# Side-chain mutations in a minibinder against a DUF6673 family protein

The binder covered a largely helical surface of a DUF6673 family protein from Filifactor alocis, where aromatic and aliphatic side chains lay among charged and polar ones. All structures and binding effects described here were computed with a model, and none was measured.

Target sequence: MAQFKRRNNVLDLDFDGVLFTVDPTKKEFLNAVNNFRKKAVEMQDLSDSEDFAKSFESALKGLVGCIDEMLGENAAKKIFGDSEINLFDCLDVIEYVMNSLQEFNAEKSKKYNIARVAR

Starting binder, 75 residues: NEEDEESEEEELAEKLKDYLIEKGDKIVEELEDSDDEEKKELVKAYKKAKKNPSKSIAVYLRLYLLLTFLAIRAV

A model of the two together, with the target as the first chain:
């Protein structure tokens, strides 16, 4: 019983030694995910002839903002340090967070199903 | 150097498009059989963009980000 509670609502993330602990049920995190969705929807109105440099810069700013909203202020700078922030690294961070969330939610469902079976 | 910058941008665009397509295909596998109208529309838009690859990375990034968000929301 106690072991499960210690892992409840905690998402532990490790970016090459830079550690974050996130509660995916917190208002701030849920707002960040919703803002991520809103920004993606707003970007659907962009023309397919948009300049590459502008698209790249906009995407980079958007992903950095998303990382900071999900993981905390300046999270992207903490993860990347003095390194130049590039779009691929931001996408990898987002994927890592999203995969971790999916695994977290799947483990909750699995624990619930196991408890149900054990009755 | 302007020419170096254009060549780097073109290489980055190609790599990013390939990256987004690879990731988008995996997410589509998870969402393709969904009854959710929003997921269905995004899968359809993603497949349309993939058939007509655009120089605009923003299209692929928008679709990838939306697909990623909906994959999380599905749980």
């Amino acid at each position: 019983m106690a072991q499960f509670k210690r892992r409840n609502n905690v998402l532990d993330l490790d970016f090459d030694g830079v550690l974050f602990t996130v509660d995916p049920t917190k208002k701030e995190f849920l707002n960040a995910v919703n803002n991520f969705r809103k920004k993606a929807v707003e970007m659907q109105d962009l023309s397919d002839s948009e300049d590459f440099a502008k698209s790249f810069e906009s995407a980079l700013k958007g992903l950095v903002g998303c990382i900071d909203e999900m993981l905390g202020e300046n999270a992207a700078k903490k993860i990347f340090g003095d390194s130049e922030i590039n779009l691929f690294d931001c996408l990898d961070v987002i994927e890592y967070v999203m995969n971790s969330l999916q695994e977290f939610n799947a483990e909750k469902s699995k624990k619930y199903n196991i408890a149900r079976v054990a009755r | 150097n302007e020419e170096d910058e254009e060549s780097e941008e073109e290489e980055l665009a190609e790599k990013l498009k390939d990256y987004l397509i690879e990731k988008g295909d995996k997410i589509v596998e998870e969402l393709e059989d969904s009854d959710d109208e929003e997921k269905k529309e995004l899968v359809k838009a993603y497949k349309k963009a993939k058939k007509n690859p655009s120089k605009s990375i923003a299209v692929y990034l928008r679709l990838y980000l939306l697909l990623t968000f909906l994959a999380i929301r599905a749980v």

Helix 1 of the binder ran across target Phe52, Phe56, Leu87, Phe88 and Leu91, and made polar contacts with Asp92, Glu95 and Gln102. Helix 3 lay against the target stretch from Val33 to Gln44 and reached Met98 and Leu101. Each mutant was made from the best design so far and compared with it. All mutations were in the binder.

## Helix 3 and the C-terminal loop

In simulations of the complex, the threonine 68 to leucine mutant was predicted to bind more favorably than the starting design. Thr68, in helix 3, had rested on target Met98, and leucine reached Ile94 as well. A longer, wholly nonpolar side chain probably suited these greasy neighbors. The backbone of binder Ile72 also gained a hydrogen bond to target Asn105, while binder Leu20 and Tyr64 drew away from target Leu91. This mutant became the best design so far.

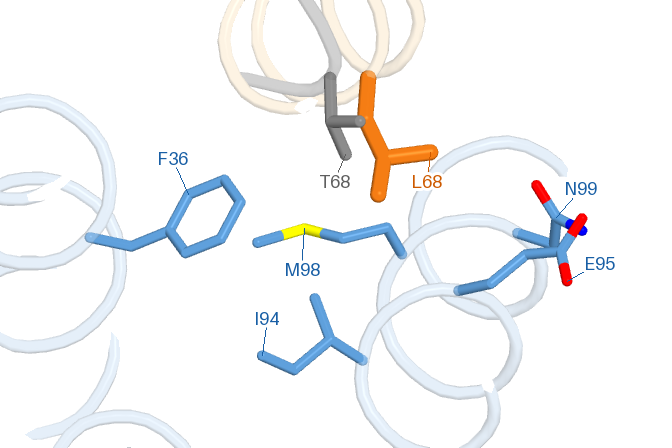
Threonine 68 to leucine near target Ile94 and Met98, with the old side chain gray, the new one orange and target residues blue. The close-ups each come from a single predicted structure, whose polar contacts are dashed; the text counts only contacts that most of the models share.

Alanine 74 to serine was examined next, and predicted binding was essentially unaffected. In the C-terminal loop, alanine had no lasting contact with the target, and serine only grazed target Gln102, apparently too little to matter. The mutation was not kept.

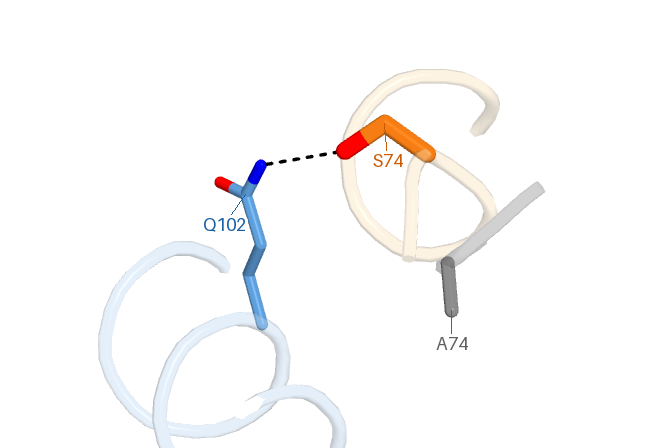
Alanine 74 to serine near target Gln102, with the old binder laid onto the new pose.

Isoleucine 72 to leucine merited a look because it impaired modelled binding. Near the end of helix 3, isoleucine had touched target Met98, Leu101 and Gln102. Leucine kept the last two but lost Met98 and the backbone hydrogen bond to Asn105. Moving the side-chain branch may have disturbed how the end of the helix sat. Ile72 stayed.

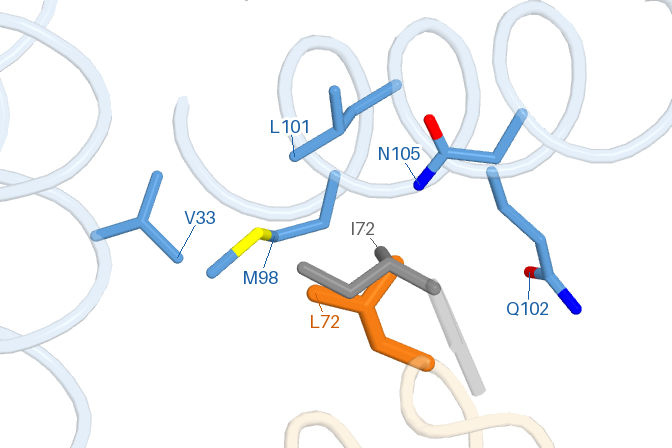
Isoleucine 72 to leucine among target Met98, Leu101, Gln102 and Asn105.

When it came to leucine 68 to phenylalanine, predicted binding got far worse. The complex could not be modelled reliably, so no new contacts could be assigned. A rigid ring may have been too bulky for the place leucine filled against target Ile94 and Met98.

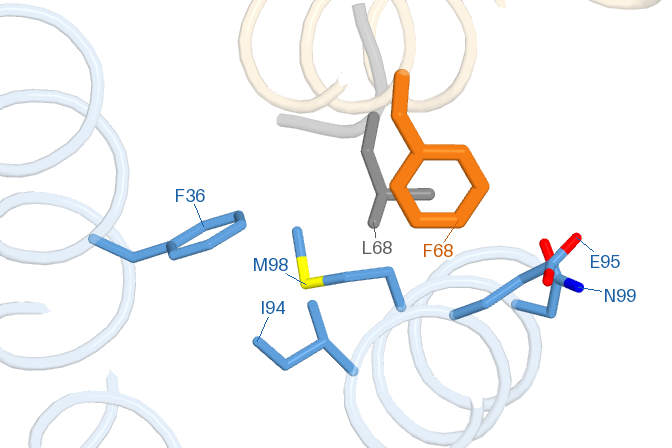
Leucine 68 to phenylalanine near target Phe36, Ile94 and Met98.

## Helices 1 and 2

A mutant combining lysine 15 to arginine, leucine 16 to glycine, tyrosine 19 to lysine and leucine 68 to valine was predicted to bind far less favorably than the best design so far. It had no dependable placement on the target. In helix 1, Lys15 had only brushed target Phe88, but Leu16 had covered Leu87 and Phe88, and Tyr19 had lain on Phe88 and Leu91 while hydrogen bonding to Asp92. Much nonpolar surface was removed at once, including some at position 68, and no single mutation could be blamed.

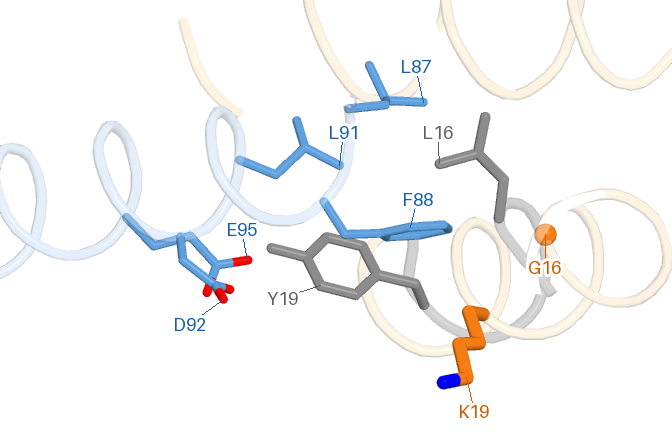
Tyrosine 19 to lysine and leucine 16 to glycine near target Leu87, Phe88, Leu91 and Asp92.

Glutamate 9 to glutamine, leucine 16 to lysine, leucine 20 to lysine and lysine 55 to glutamine were examined together. Predicted binding was greatly diminished, and the binder's position was uncertain. Glu9 had rested against target Phe52, whereas Lys55, in a loop, had no regular partner. The new lysines would have brought charge toward target Leu87, Phe88 and Leu91, a plausible cost that this mutant could not isolate.

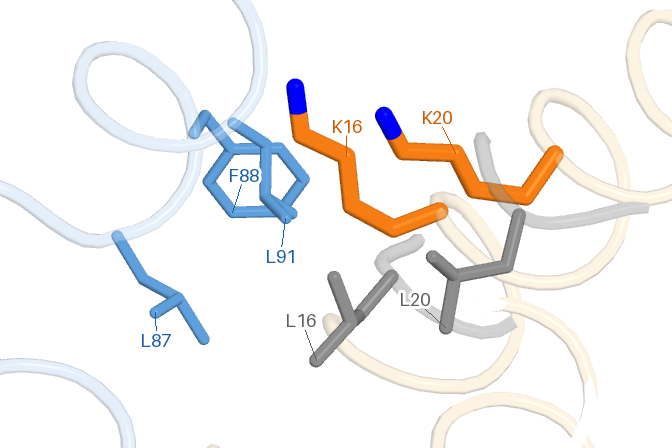
Leucine 16 to lysine and leucine 20 to lysine near target Leu87, Phe88 and Leu91, with the mutant laid onto the earlier design's pose.

Leucine 16 to glutamine was notable because it severely impaired modelled binding on its own. No trustworthy complex emerged. Glutamine is close to leucine in size, but its amide needs hydrogen-bond partners, which the side chains of target Leu87 and Phe88 could not have supplied.

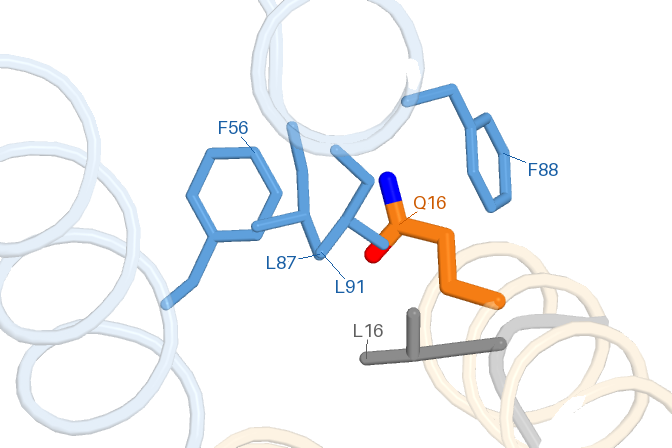
Leucine 16 to glutamine near target Phe56, Leu87, Phe88 and Leu91.

As for glutamate 38 to tryptophan, in helix 2, predicted binding became much worse, with no well-defined arrangement of the two proteins. Glutamate had formed a salt bridge with target Arg37. Either losing that pairing or accommodating a large indole ring could have been responsible.

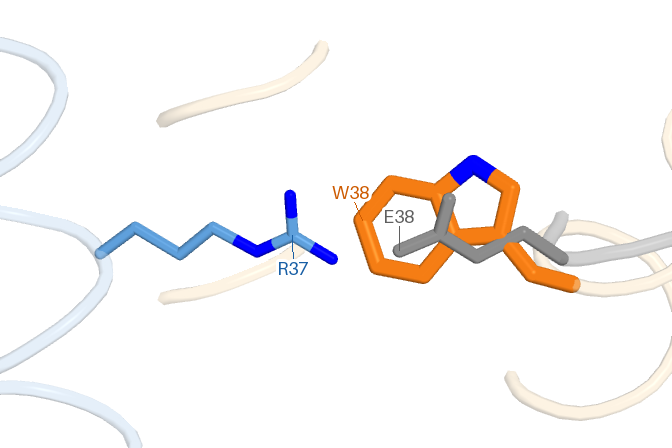
Glutamate 38 to tryptophan near target Arg37, with the mutant laid onto the earlier design's pose.

In simulations, the leucine 16 to alanine mutant was predicted to bind far less favorably than the best design so far. Alanine still touched target Phe88 but no longer reached Leu87. New contacts of binder Ile57 with target Phe56 and binder Tyr64 with target Leu91 did not compensate. Nonpolar character alone seemed insufficient here without the size to fill the site.

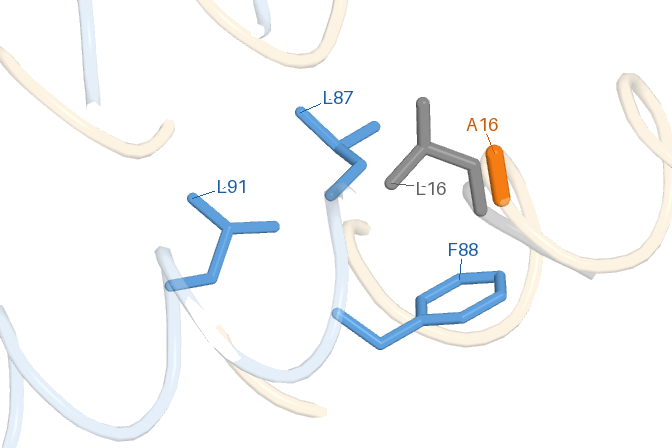
Leucine 16 to alanine near target Leu87, Phe88 and Leu91.

Leucine 16 to methionine was also examined, and it diminished predicted binding, though less than alanine or glutamine had. Methionine kept target Leu87 and Phe88 and added Leu91, so the contacts did not explain the decline. Its flexible, unbranched chain may have fitted less snugly. Leu16 was retained.

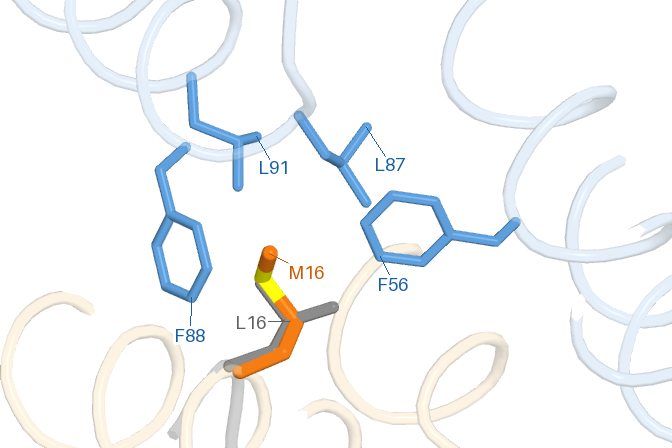
Leucine 16 to methionine near target Phe56, Leu87, Phe88 and Leu91.

Lysine 23 to threonine deserved attention because it sharply impaired modelled binding, leaving the binder without a reliable position. This helix 1 lysine had lain against target Glu95 and formed a salt bridge with it. Threonine, short and uncharged, could not supply that pairing, and it is also less suited to a helix.

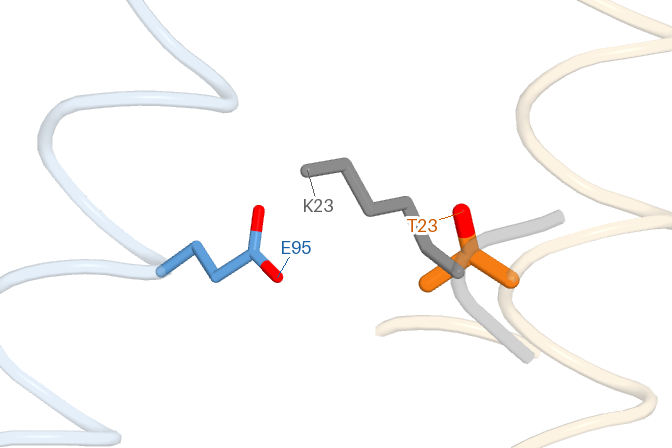
Lysine 23 to threonine near target Glu95.

With glutamate 30 to tryptophan, farther along helix 1, predicted binding got worse. Glutamate had hydrogen bonded to target Gln102, whereas tryptophan merely leaned on it. Binder Leu16 gained target Phe56 and binder Ala58 gained target Ser47, but the polar pairing appeared to be worth more. Glu30 stayed.

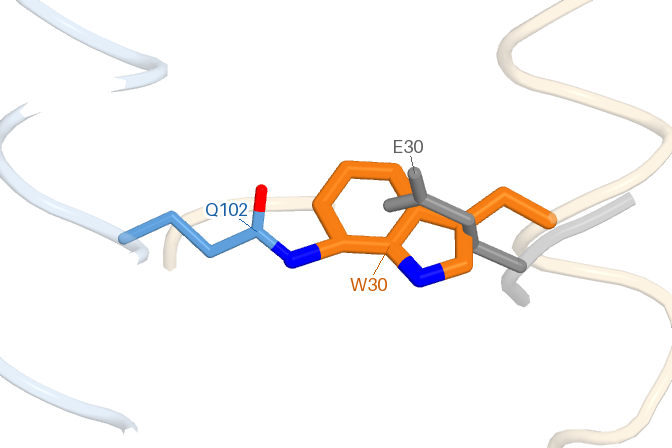
Glutamate 30 to tryptophan near target Gln102.

The leucine 20 to lysine mutant, this time with no accompanying mutation, was predicted to bind far less favorably and gave no credible complex. Leu20 had only skimmed target Leu91, so lost contact hardly accounted for this. The leucine may have supported the binder's own core, or a charge may have been poorly tolerated beside the nonpolar interface.

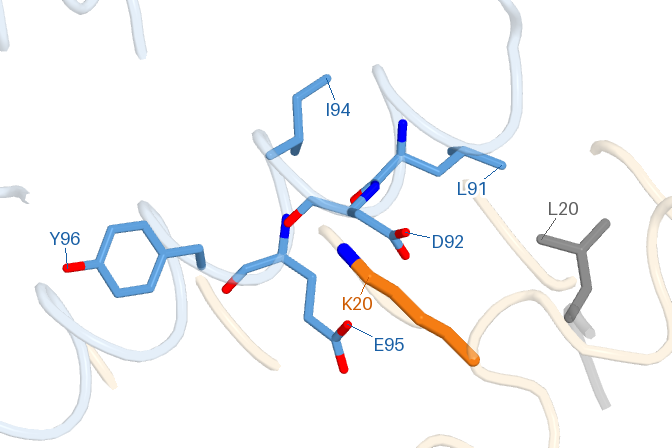
Leucine 20 to lysine near target Leu91, Ile94 and Glu95, with the mutant laid onto the earlier design's pose.

## Helix 3 across the target face

Leucine 68 to tyrosine was examined, and predicted binding was greatly diminished. Tyrosine touched target Glu95 and Met98 and hydrogen bonded to Asn99 and the Glu95 backbone. However, it gave up Ile94, and neighboring binder Phe69 lost target Phe36. As with phenylalanine, the ring was probably too large to sit where leucine had, and the new hydrogen bonds did not make up for it.

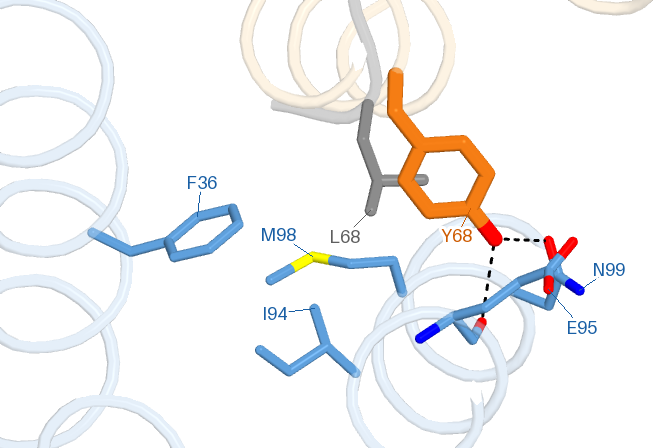
Leucine 68 to tyrosine among target Phe36, Ile94, Glu95, Met98 and Asn99.

The combination of leucine 16 to phenylalanine, arginine 62 to tyrosine, leucine 66 to isoleucine and alanine 74 to glycine was of interest because it strongly impaired modelled binding. Phe16 added target Leu91, Tyr62 spread from Met43 onto Phe36, Lys39 and Ala40, and Ile66 extended from Ala40 to Phe36 and Arg37. Gly74 remained clear of the target.

The binder shifted, however. Its Leu61 moved from target Met43 to Ala59 and Leu63, its Leu65 left Ala40, and its Ile72 lost the hydrogen bond to Asn105. The new aromatic bulk may have displaced it, although the four effects could not be separated.

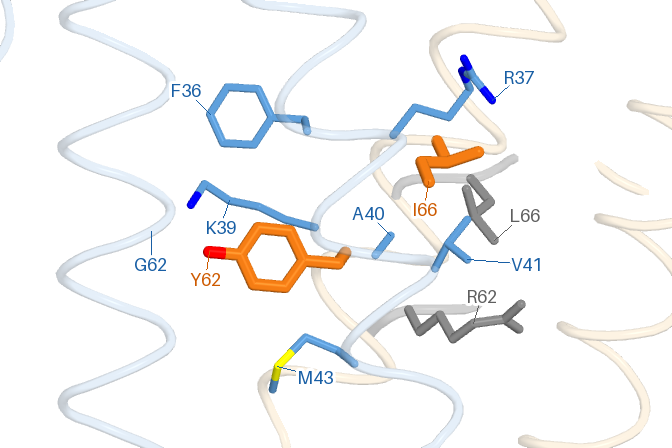
Arginine 62 to tyrosine and leucine 66 to isoleucine near target Phe36, Arg37, Lys39, Ala40 and Met43.

When it came to phenylalanine 69 to tyrosine, predicted binding got far better. Both rings lay against target Val33, Phe36 and Arg37, and no hydrogen bond to the target appeared for the hydroxyl, so local contacts did not explain the gain. The binder may have settled slightly differently: its Leu16, Ala58 and Tyr64 gained target Phe56, Ser47 and Leu91, respectively. Binder Leu68 lost target Met98, and the salt bridge from binder Glu38 to target Arg37 disappeared, suggesting that it was not essential. This mutant became the best design so far.

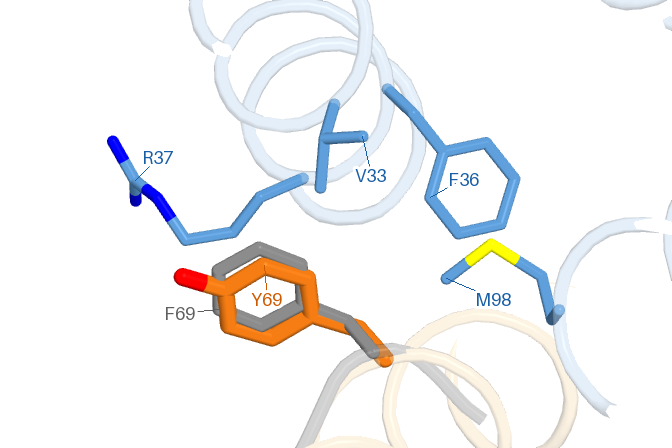
Phenylalanine 69 to tyrosine near target Val33, Phe36 and Arg37.

In simulations, a mutant carrying arginine 62 to methionine, isoleucine 72 to glycine, arginine 73 to leucine and alanine 74 to serine was predicted to bind more favorably than the Tyr69 design. Arg62 had touched target Val41, Met43 and Gln44. Methionine exchanged Met43 for Ala40, placing an uncharged chain on a mostly nonpolar patch, and binder Leu66 gained target Val41.

Gly72 gave up packing against target Met98 and Leu101, but kept the hydrogen bond to Asn105 and added one to the Gln102 backbone, perhaps by allowing a closer approach. Leu73 and Ser74 made only glancing contacts where their predecessors had no steady ones. Binder Leu16 and Ile57 lost target Phe56 and Phe52, respectively. No mutation could be credited alone, and all four were kept.

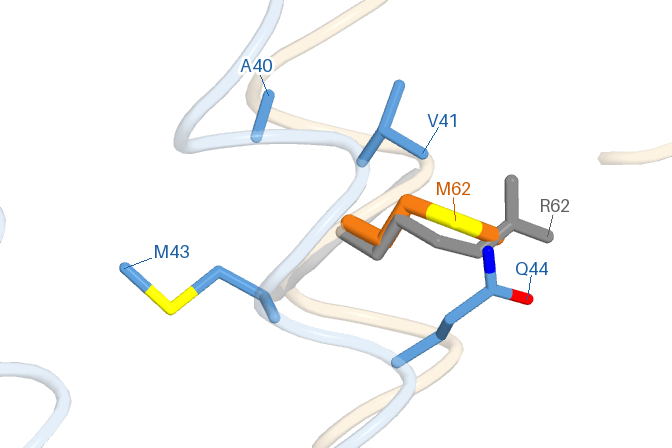
Arginine 62 to methionine near target Ala40, Val41, Met43 and Gln44.

## The interface as a whole

That mutant was the best design overall, with a confidently modelled interface and far better predicted binding than the start. It carried Met62, Leu68, Tyr69, Gly72, Leu73 and Ser74.

Final binder: NEEDEESEEEELAEKLKDYLIEKGDKIVEELEDSDDEEKKELVKAYKKAKKNPSKSIAVYLMLYLLLLYLAGLSV

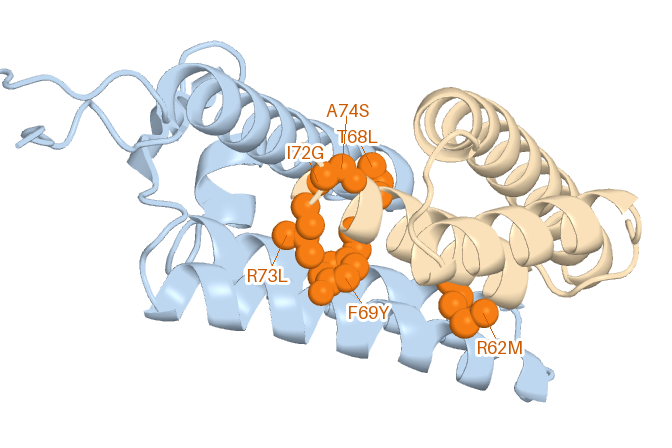
The whole final complex, with the target pale blue, the binder pale orange and side chains that differ from the start as orange spheres.

On binder helix 1, the predictions favored leucine at 16 against target Leu87 and Phe88, leucine over lysine at 20, a long positive side chain at 23 for target Glu95, and a hydrogen-bonding glutamate at 30 for target Gln102. Binder Leu12 and Tyr19 also covered the aromatic patch, although neither was tested alone.

On helix 3, they favored a medium-sized aliphatic residue at 68 against target Ile94 and tyrosine at 69 against target Val33, Phe36 and Arg37. Binder Leu61, Leu65 and Leu66 supplied further nonpolar packing. Methionine at 62 and glycine at 72 were favored only as part of a group, and the better designs all kept the backbone hydrogen bond from position 72 to target Asn105.

The predictions argued against polar or small residues at binder position 16, aromatic rings at 68, leucine at 72, and tryptophan in place of the glutamates at 30 and 38. Extra contacts alone did not ensure better predicted binding, and side chains matched to their site in size and polarity appeared to matter more.